The starting design was a nanobody directed at a SAP domain-containing protein from the Parcubacteria group.

Target sequence: MGLFFTSNKDKLSRLDIKHALNNIGILSGEDKKAIMKRLRQRSGGGITERDVIEVAREFKQDSSDSVDGAEADAAKRELLQKLTDKEE

Starting nanobody: QVQLVESGGGLVQAGGSLRLSCVVSGSISSSYIVGWYRQAPGKQRELVAAIRDERNIYYVDSVKGRFTISKDNAKKTVYLQMNSLKPEDTADYFCNLSRPRGSPDDVWGQGTQVTVSS

A model of the two together, with the target as the first chain:
Amino acid sequence: MGLFFTSNKDKLSRLDIKHALNNIGILSGEDKKAIMKRLRQRSGGGITERDVIEVAREFKQDSSDSVDGAEADAAKRELLQKLTDKEE
Amino acid sequence: QVQLVESGGGLVQAGGSLRLSCVVSGSISSSYIVGWYRQAPGKQRELVAAIRDERNIYYVDSVKGRFTISKDNAKKTVYLQMNSLKPEDTADYFCNLSRPRGSPDDVWGQGTQVTVSS
């Protein structure tokens, strides 16, 4: 039986999230903080693909935040791409 | 009471160019974001580019270097200049504005078809 390696390639670290959000020119510093805060509230560990999808949907539904639908969609795309990039 | 009207779609050969326009009418804030989305047959609608102002722009990777989004505040118009078009750019293109606080609905245009033939 060969070794089976599980890695954290299916999860985003805080640094991964910061790097992904910094690629999004329409996000203000406040928007980045709001997105980071919402993501951290879902998990004390790494952020999964499911977490990204759910947080993006929550921002699109919550009109009290400064994060618009396009900002949420951009964040979702960049975060999912970052997960894909980690898989190589 | 915000409305979006797209125009500029059409049939173009690969390597060609088109400019899409999105005219925003109605009462909007001075700091609004317009997104261009596209939807090919059988696929989900996807973000292509978004603009708040000339310094705050986002493009998805597949269109970087080929598409340029711009905004004319005086005309309340957002443009998508599409160069070096590929058959995979074929889709219905929609502009979008997230509704102001308190609304459950985004505002979408009617869409404009872009067909890129090889």
């Amino acid at each position: 039986m060969g070794l089976f390696f599980t890695s954290n390639k299916d999860k985003l670290s805080r640094l991964d999230i910061k790097h992904a959000l910094n690629n999004i020119g329409i996000l203000s510093g406040e928007d980045k903080k709001a997105i980071m805060k919402r993501l951290r509230q879902r998990s004390g560990g790494g952020i999964t693909e499911r977490d990204v999808i759910e947080v993006a949907r929550e921002f699109k539904q919550d009109s009290s935040d400064s994060v618009d639908g396009a900002e949420a969609d951009a964040a979702k795309r960049e975060l999912l791409q970052k997960l894909t990039d980690k898989e190589e | 009471q915000v409305q979006l009207v797209e125009s500029g779609g059409g049939l173009v050969q690969a390597g060609g160019s088109l400019r899409l326009s999105c005219v925003v009418s109605g009462s909007i804030s001075s700091s609004y974001i317009v997104g261009w989305y596209r939807q090919a047959p059988g696929k989900q609608r996807e973000l292509v580019a978004a603009i708040r102002d000339e310094r705050n722009i986002y493009y998805v990777d597949s269109v970087k270097g080929r598409f340029t989004i711009s905004k004319d505040n005086a005309k309340k118009t957002v443009y998508l200049q599409m160069n070096s078009l590929k058959p995979e750019d074929t889709a219905d293109y929609f502009c979008n504005l997230s509704r102001p606080r308190g609304s459950p609905d985004d505002v979408w245009g009617q869409g404009t078809q872009v067909t890129v033939s090889s």

Numbering is sequential along each chain rather than following an antibody scheme. All structures and changes in binding described here came from computation, not experiment.

The nanobody sat against a target helix and two loops. Its framework met the helix: Y37 hydrogen-bonded to target D73, L47 lay against D73 and A74, and V60 against R77, while binder D61 came near the like-charged target E78. In CDR2, A50, R52 and Y58 gathered around target I26. CDR1 reached target E71 through I33, and CDR3 reached target D68 through S98.

## Trial 1: positions 51 and 56

The replacements I51->S and N56->L were both in CDR2. I51 had only grazed target I26, and N56 had grazed G25 and I26. The variant ranked lower than the start, which remained the running best.

Leucine settled against target G25, serine stayed marginal, and binder I33 and S98 gained contact with target A70. These contacts did not explain the decline, though losing isoleucine's bulk may have loosened the nanobody's own packing.

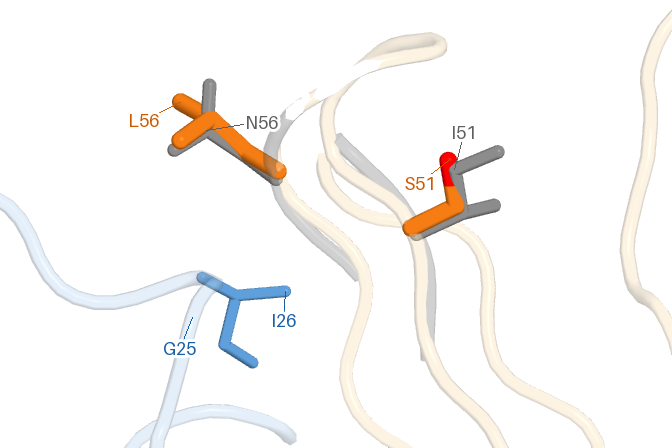
N56->L and I51->S near target G25 and I26, with old side chains gray, new ones orange and target residues blue. Dashes in these pictures mark polar contacts in a single prediction; the discussion ignores those that don't recur across predictions.

## Trial 2: positions 52 and 101

This trial combined R52->P with R101->K. In CDR2, R52 had hydrogen-bonded to the backbone of target I26 and formed salt bridges with D31 and E71; in CDR3, R101 had brushed target S63 and S64. The variant was predicted to bind far worse.

No reliable pose emerged. Proline has neither arginine's charge nor its hydrogen-bond donors, making it the likelier culprit, although the replacements were not separated.

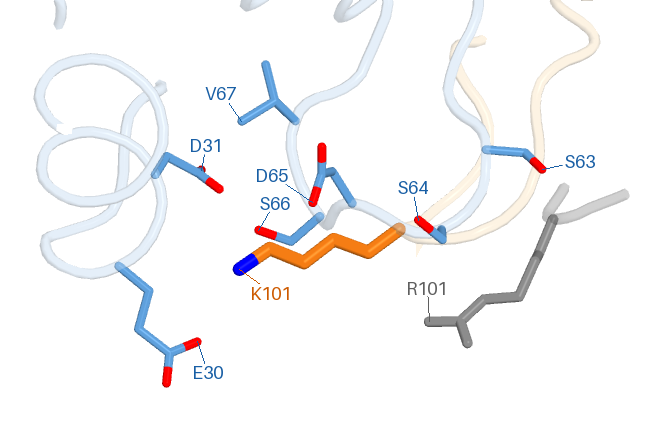
R101->K, laid onto the earlier design's pose, near target D31 and S63 to V67.

## Trial 3: positions 55 and 58

Next came R55->G and Y58->F in CDR2. R55 had made no lasting target contact, while Y58 had rested against target I24, I26, A74 and E78, hydrogen-bonding to the last. The modelled interaction got stronger, and this became the running best.

Phenylalanine kept the same neighbours without the hydrogen bond, suggesting that the ring was what suited this largely nonpolar patch. Binder I33 gained target A70, and binder R52 lost its salt bridge to D31. Glycine made no steady contact but may have eased the loop's turn; neither replacement could claim the gain alone.

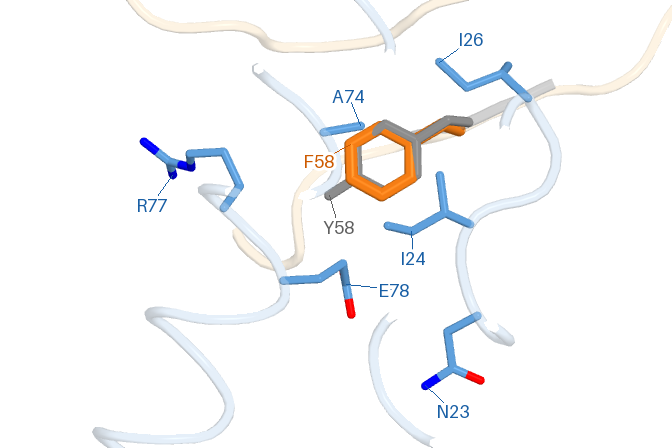
Y58->F among target I24, I26, A74 and E78.

## Trial 4: positions 56 and 58

Here N56->S accompanied the reversal F58->Y. N56 had been touching target G25 and hydrogen-bonding to its backbone, and F58 had covered target I24, I26, A74 and E78. The variant ranked about level with the running best, which was retained.

Serine preserved the backbone bond and leaned against target I26, while tyrosine restored the bond to target E78. Unless the effects cancelled, either ring served at 58 and either small polar residue at 56.

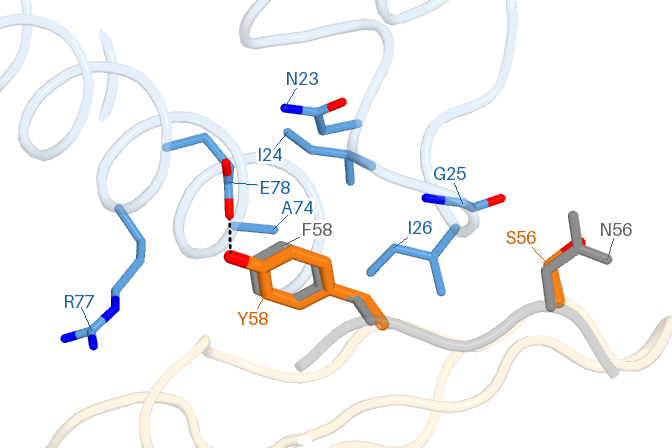
F58->Y and N56->S beside target G25, I26, A74 and E78.

## Trial 5: positions 52 and 101

Tyrosines entered through R52->Y and R101->Y. In the running best, R52 bonded to the target I26 backbone and paired with D68 and E71, while R101 lay against target S66. This variant badly underperformed in silico.

It could not be placed with confidence. Tyrosine can donate a hydrogen bond but carries no positive charge, which probably mattered beside these acidic target residues.

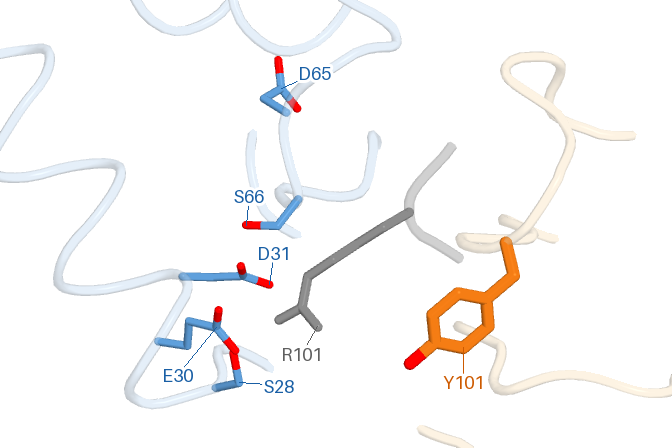
R101->Y, laid onto the earlier design's pose, near target E30, D31, D65 and S66.

## Trial 6: positions 52 and 102

R52->H was paired with G102->Q in CDR3. The arginine had engaged target I26, D68 and E71, whereas the glycine had just skimmed target S63 and D65. The modelled interaction became much weaker.

Histidine only brushed target I26, and glutamine found no steady partner. Binder I33, A50 and S98 also lost contacts, though P100 gained one with target D68. Shorter and mostly neutral, histidine apparently could not take over the salt bridges.

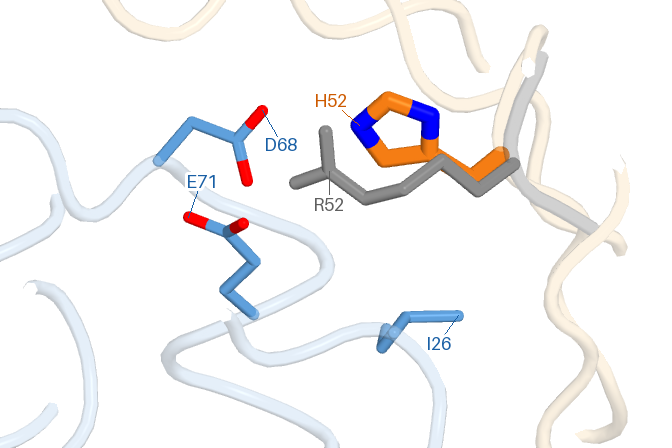
R52->H near target I26, D68 and E71.

## Trial 7: positions 58 and 99

The replacements were F58->Q, at the patch around target I24, I26 and A74, and R99->L, at a CDR3 residue that had scarcely met target D68. The design ranked far lower.

The prediction gave no dependable binding arrangement. Flexible, polar glutamine was plausibly a poor cover for nonpolar side chains, though removing a positive charge from CDR3 may have contributed.

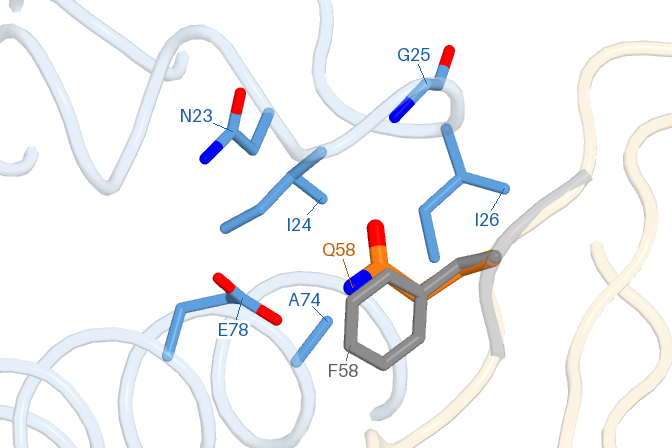
F58->Q, laid onto the earlier design's pose, near target I24, I26, A74 and E78.

## Trial 8: positions 57 and 58

Adjacent CDR2 residues changed with I57->V and F58->G. I57 had lightly touched target G25 and I26, and F58 had spanned the patch from target I24 to E78. Predicted binding was far worse.

No convincing pose was found. Valine removes just one carbon, whereas glycine removes the entire side chain, so an uncovered patch was the more likely cause.

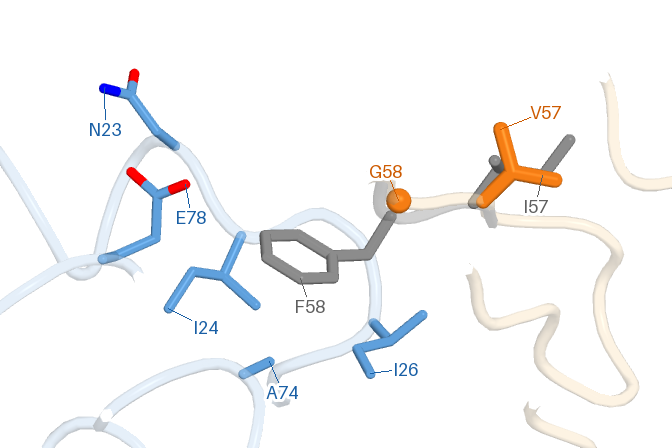
F58->G and I57->V, laid onto the earlier design's pose, near target I24, I26 and A74.

## Trial 9: positions 58 and 100

This variant carried F58->M and P100->S. The ring had contacted target I24, I26, A74 and E78, while the CDR3 proline had been at the fringe of target D68. It fell far below the running best in the ranking.

Methionine kept most of those neighbours but missed target I24. Serine formed a backbone hydrogen bond to target D68, while binder S98 shifted from D68 toward G69 and A70. A flexible chain may have been no substitute for a flat ring, or losing proline may have loosened CDR3.

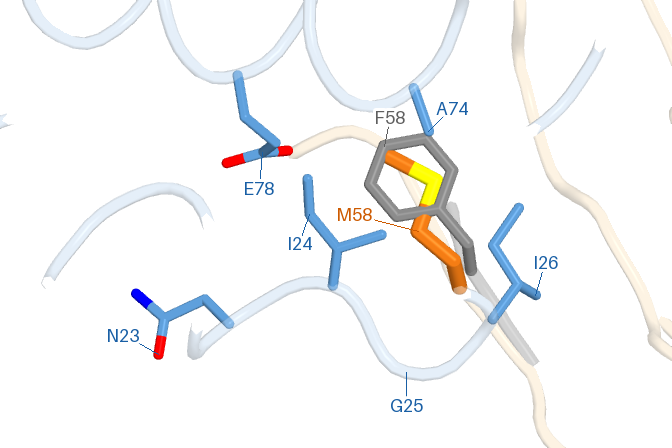
F58->M beside target I24, I26, A74 and E78.

## Trial 10: positions 98 and 106

S98->W and D106->N both altered CDR3. S98 had nestled against target D68 and hydrogen-bonded to the A70 backbone; D106 had only grazed target G69. The modelled interaction weakened sharply.

The pose was too uncertain to read contacts from. Serine had fitted close to the start of the target helix, where tryptophan probably lacked room, but the loss of the binder's aspartate could also have counted.

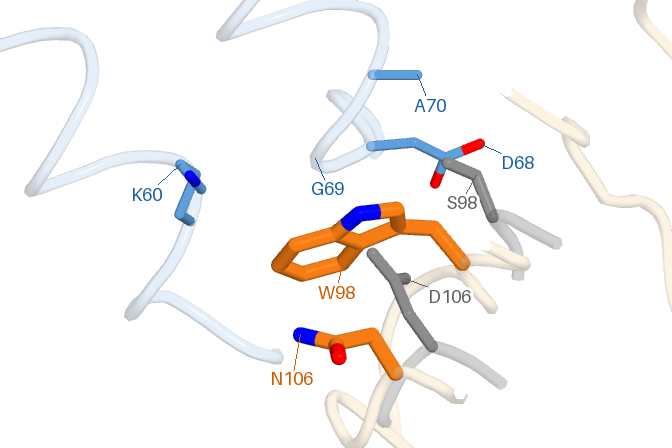
S98->W and D106->N near target D68, G69 and A70.

## Trial 11: positions 52 and 101

R52->W was tried with R101->K. The first arginine had linked target I26, D68 and E71, and the second had rested on target S66. The pair was predicted to bind much worse.

Again no trustworthy pose resulted. Lysine preserved the charge at 101, but tryptophan offered bulk without charge at 52, consistent with a need for the salt bridges.

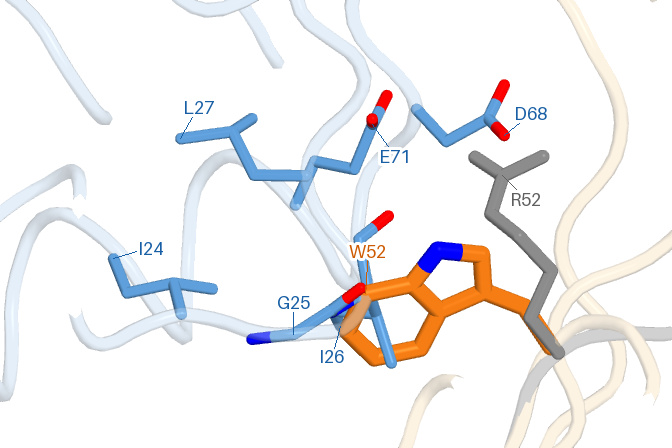
R52->W, laid onto the earlier design's pose, near target I26, D68 and E71.

## Trial 12: positions 57 and 101

I57->A shortened a residue with slight contact to target G25 and I26, and R101->D reversed the charge beside target S66. In silico, the variant underperformed by a wide margin.

Its placement was unreliable. Aspartate may have been repelled by nearby target D31, D65 and D68, although alanine could also have unsettled CDR2.

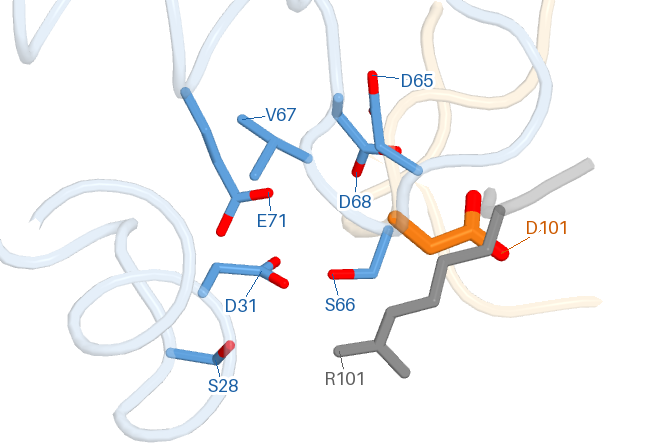
R101->D, laid onto the earlier design's pose, near target D31, D65, S66 and D68.

## Trial 13: positions 101 and 106

R101->Y returned, now with D106->Q. The old residues had lain against target S66 and at the edge of target G69, respectively. This design ranked much lower than the running best.

Tyrosine lay against target D65, glutamine skimmed G69 and A70, and binder S98 lost its bond to the A70 backbone. Since binder R52 was intact, the result suggested that CDR3 was sensitive in its own right, perhaps to losing a positive charge near acidic residues.

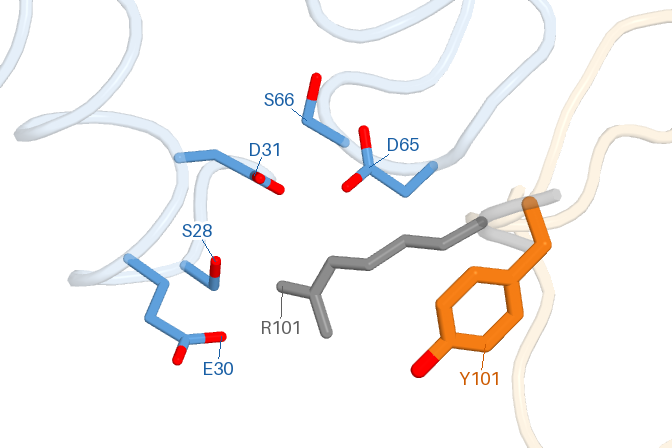
R101->Y near target E30, D31, D65 and S66.

## Trial 14: positions 32 and 33

In CDR1, Y32->H came with I33->T. Y32 had lacked a consistent target contact, and I33 had pressed against target D68, A70 and E71. The variant outperformed the running best in silico and took its place.

Threonine hydrogen-bonded to target D68 and stayed against A70, while histidine lightly touched D68. Binder N56 gained contact with target I26, as binder A50 lost it and R52 lost its backbone bond there. A hydroxyl plausibly suited this acidic spot better than isoleucine's hydrocarbon, though histidine may have shared the credit.

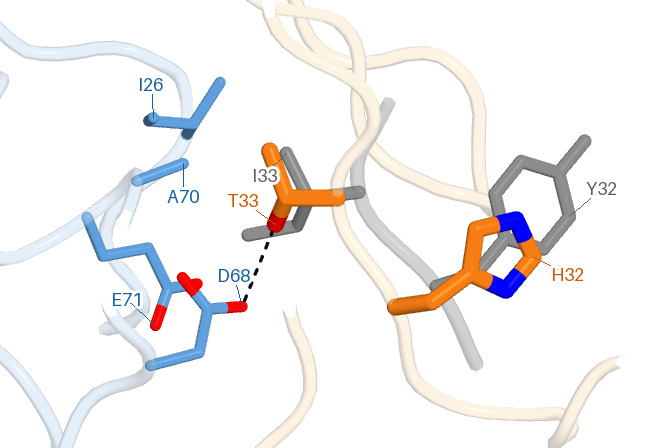
I33->T and Y32->H near target D68, A70 and E71.

## Trial 15: positions 52 and 100

On this new background, R52->P was combined with P100->K. R52 had rested against target I26 and formed salt bridges with D68 and E71; P100 had brushed target S66 and D68. The modelled interaction was far weaker.

No pose could be trusted. A new positive charge in CDR3 apparently did not compensate for removing the one in CDR2, and moving proline between loops may have distorted both.

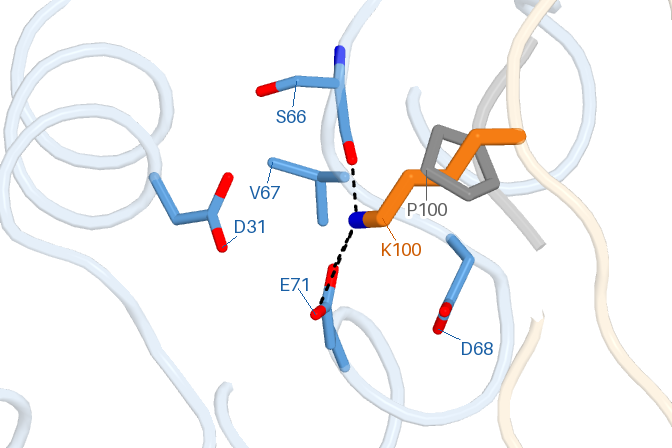
P100->K near target D31, S66, D68 and E71.

## Trial 16: positions 52 and 100

R52->M and P100->L put nonpolar side chains where arginine had met target I26, D68 and E71 and proline had grazed target S66 and D68. The result was predicted to bind far worse.

The complex had no well-defined pose. Methionine mimics arginine's long stem without its charged tip, again pointing to the salt bridges, although leucine's share was unknown.

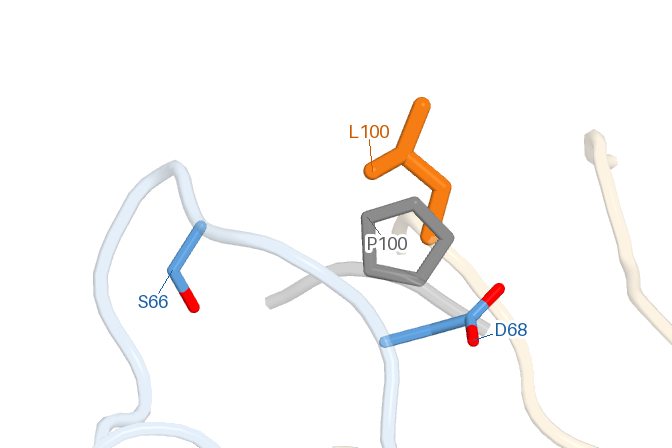
P100->L, laid onto the earlier design's pose, near target S66 and D68.

## The final design and the target's preferences

The overall best came from trial 14 and carried Y32->H, I33->T, R55->G and Y58->F. It ranked far higher than the start, with moderate confidence in its predicted interface.

Final nanobody: QVQLVESGGGLVQAGGSLRLSCVVSGSISSSHTVGWYRQAPGKQRELVAAIRDEGNIFYVDSVKGRFTISKDNAKKTVYLQMNSLKPEDTADYFCNLSRPRGSPDDVWGQGTQVTVSS

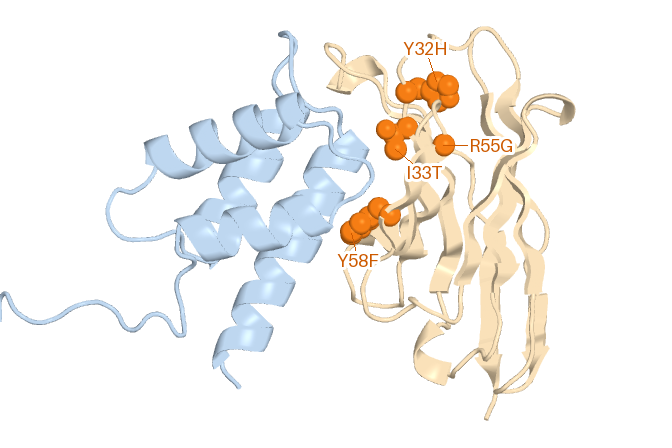
The whole final complex, with the target pale blue, the binder pale orange and side chains that differ from the start as orange spheres.

Because replacements always came in pairs, each preference is an inference. The predictions favor an aromatic ring at binder position 58, phenylalanine or tyrosine, over target I24, I26 and A74. For the acidic target D68 and E71, they favor arginine at 52, supported by small hydroxyl-bearing residues: threonine at 33, introduced with histidine at 32, and serine at 98. Asparagine or serine at 56 can bond to the target G25 backbone, and arginine at 101 appears worth keeping beside target S64 and D65.

Framework Y37, L47 and V60 lined the target helix, and binder E46 paired with target R77 in the final model. These positions went untested, as did binder D61 near the like-charged target E78.

The predictions argue against uncharged residues at 52, non-aromatic ones at 58, bulk at 98 and negative charge at 101. Variants that replaced binder I57, P100 or D106 also ranked far lower, so even lightly contacting positions should not be assumed free to change.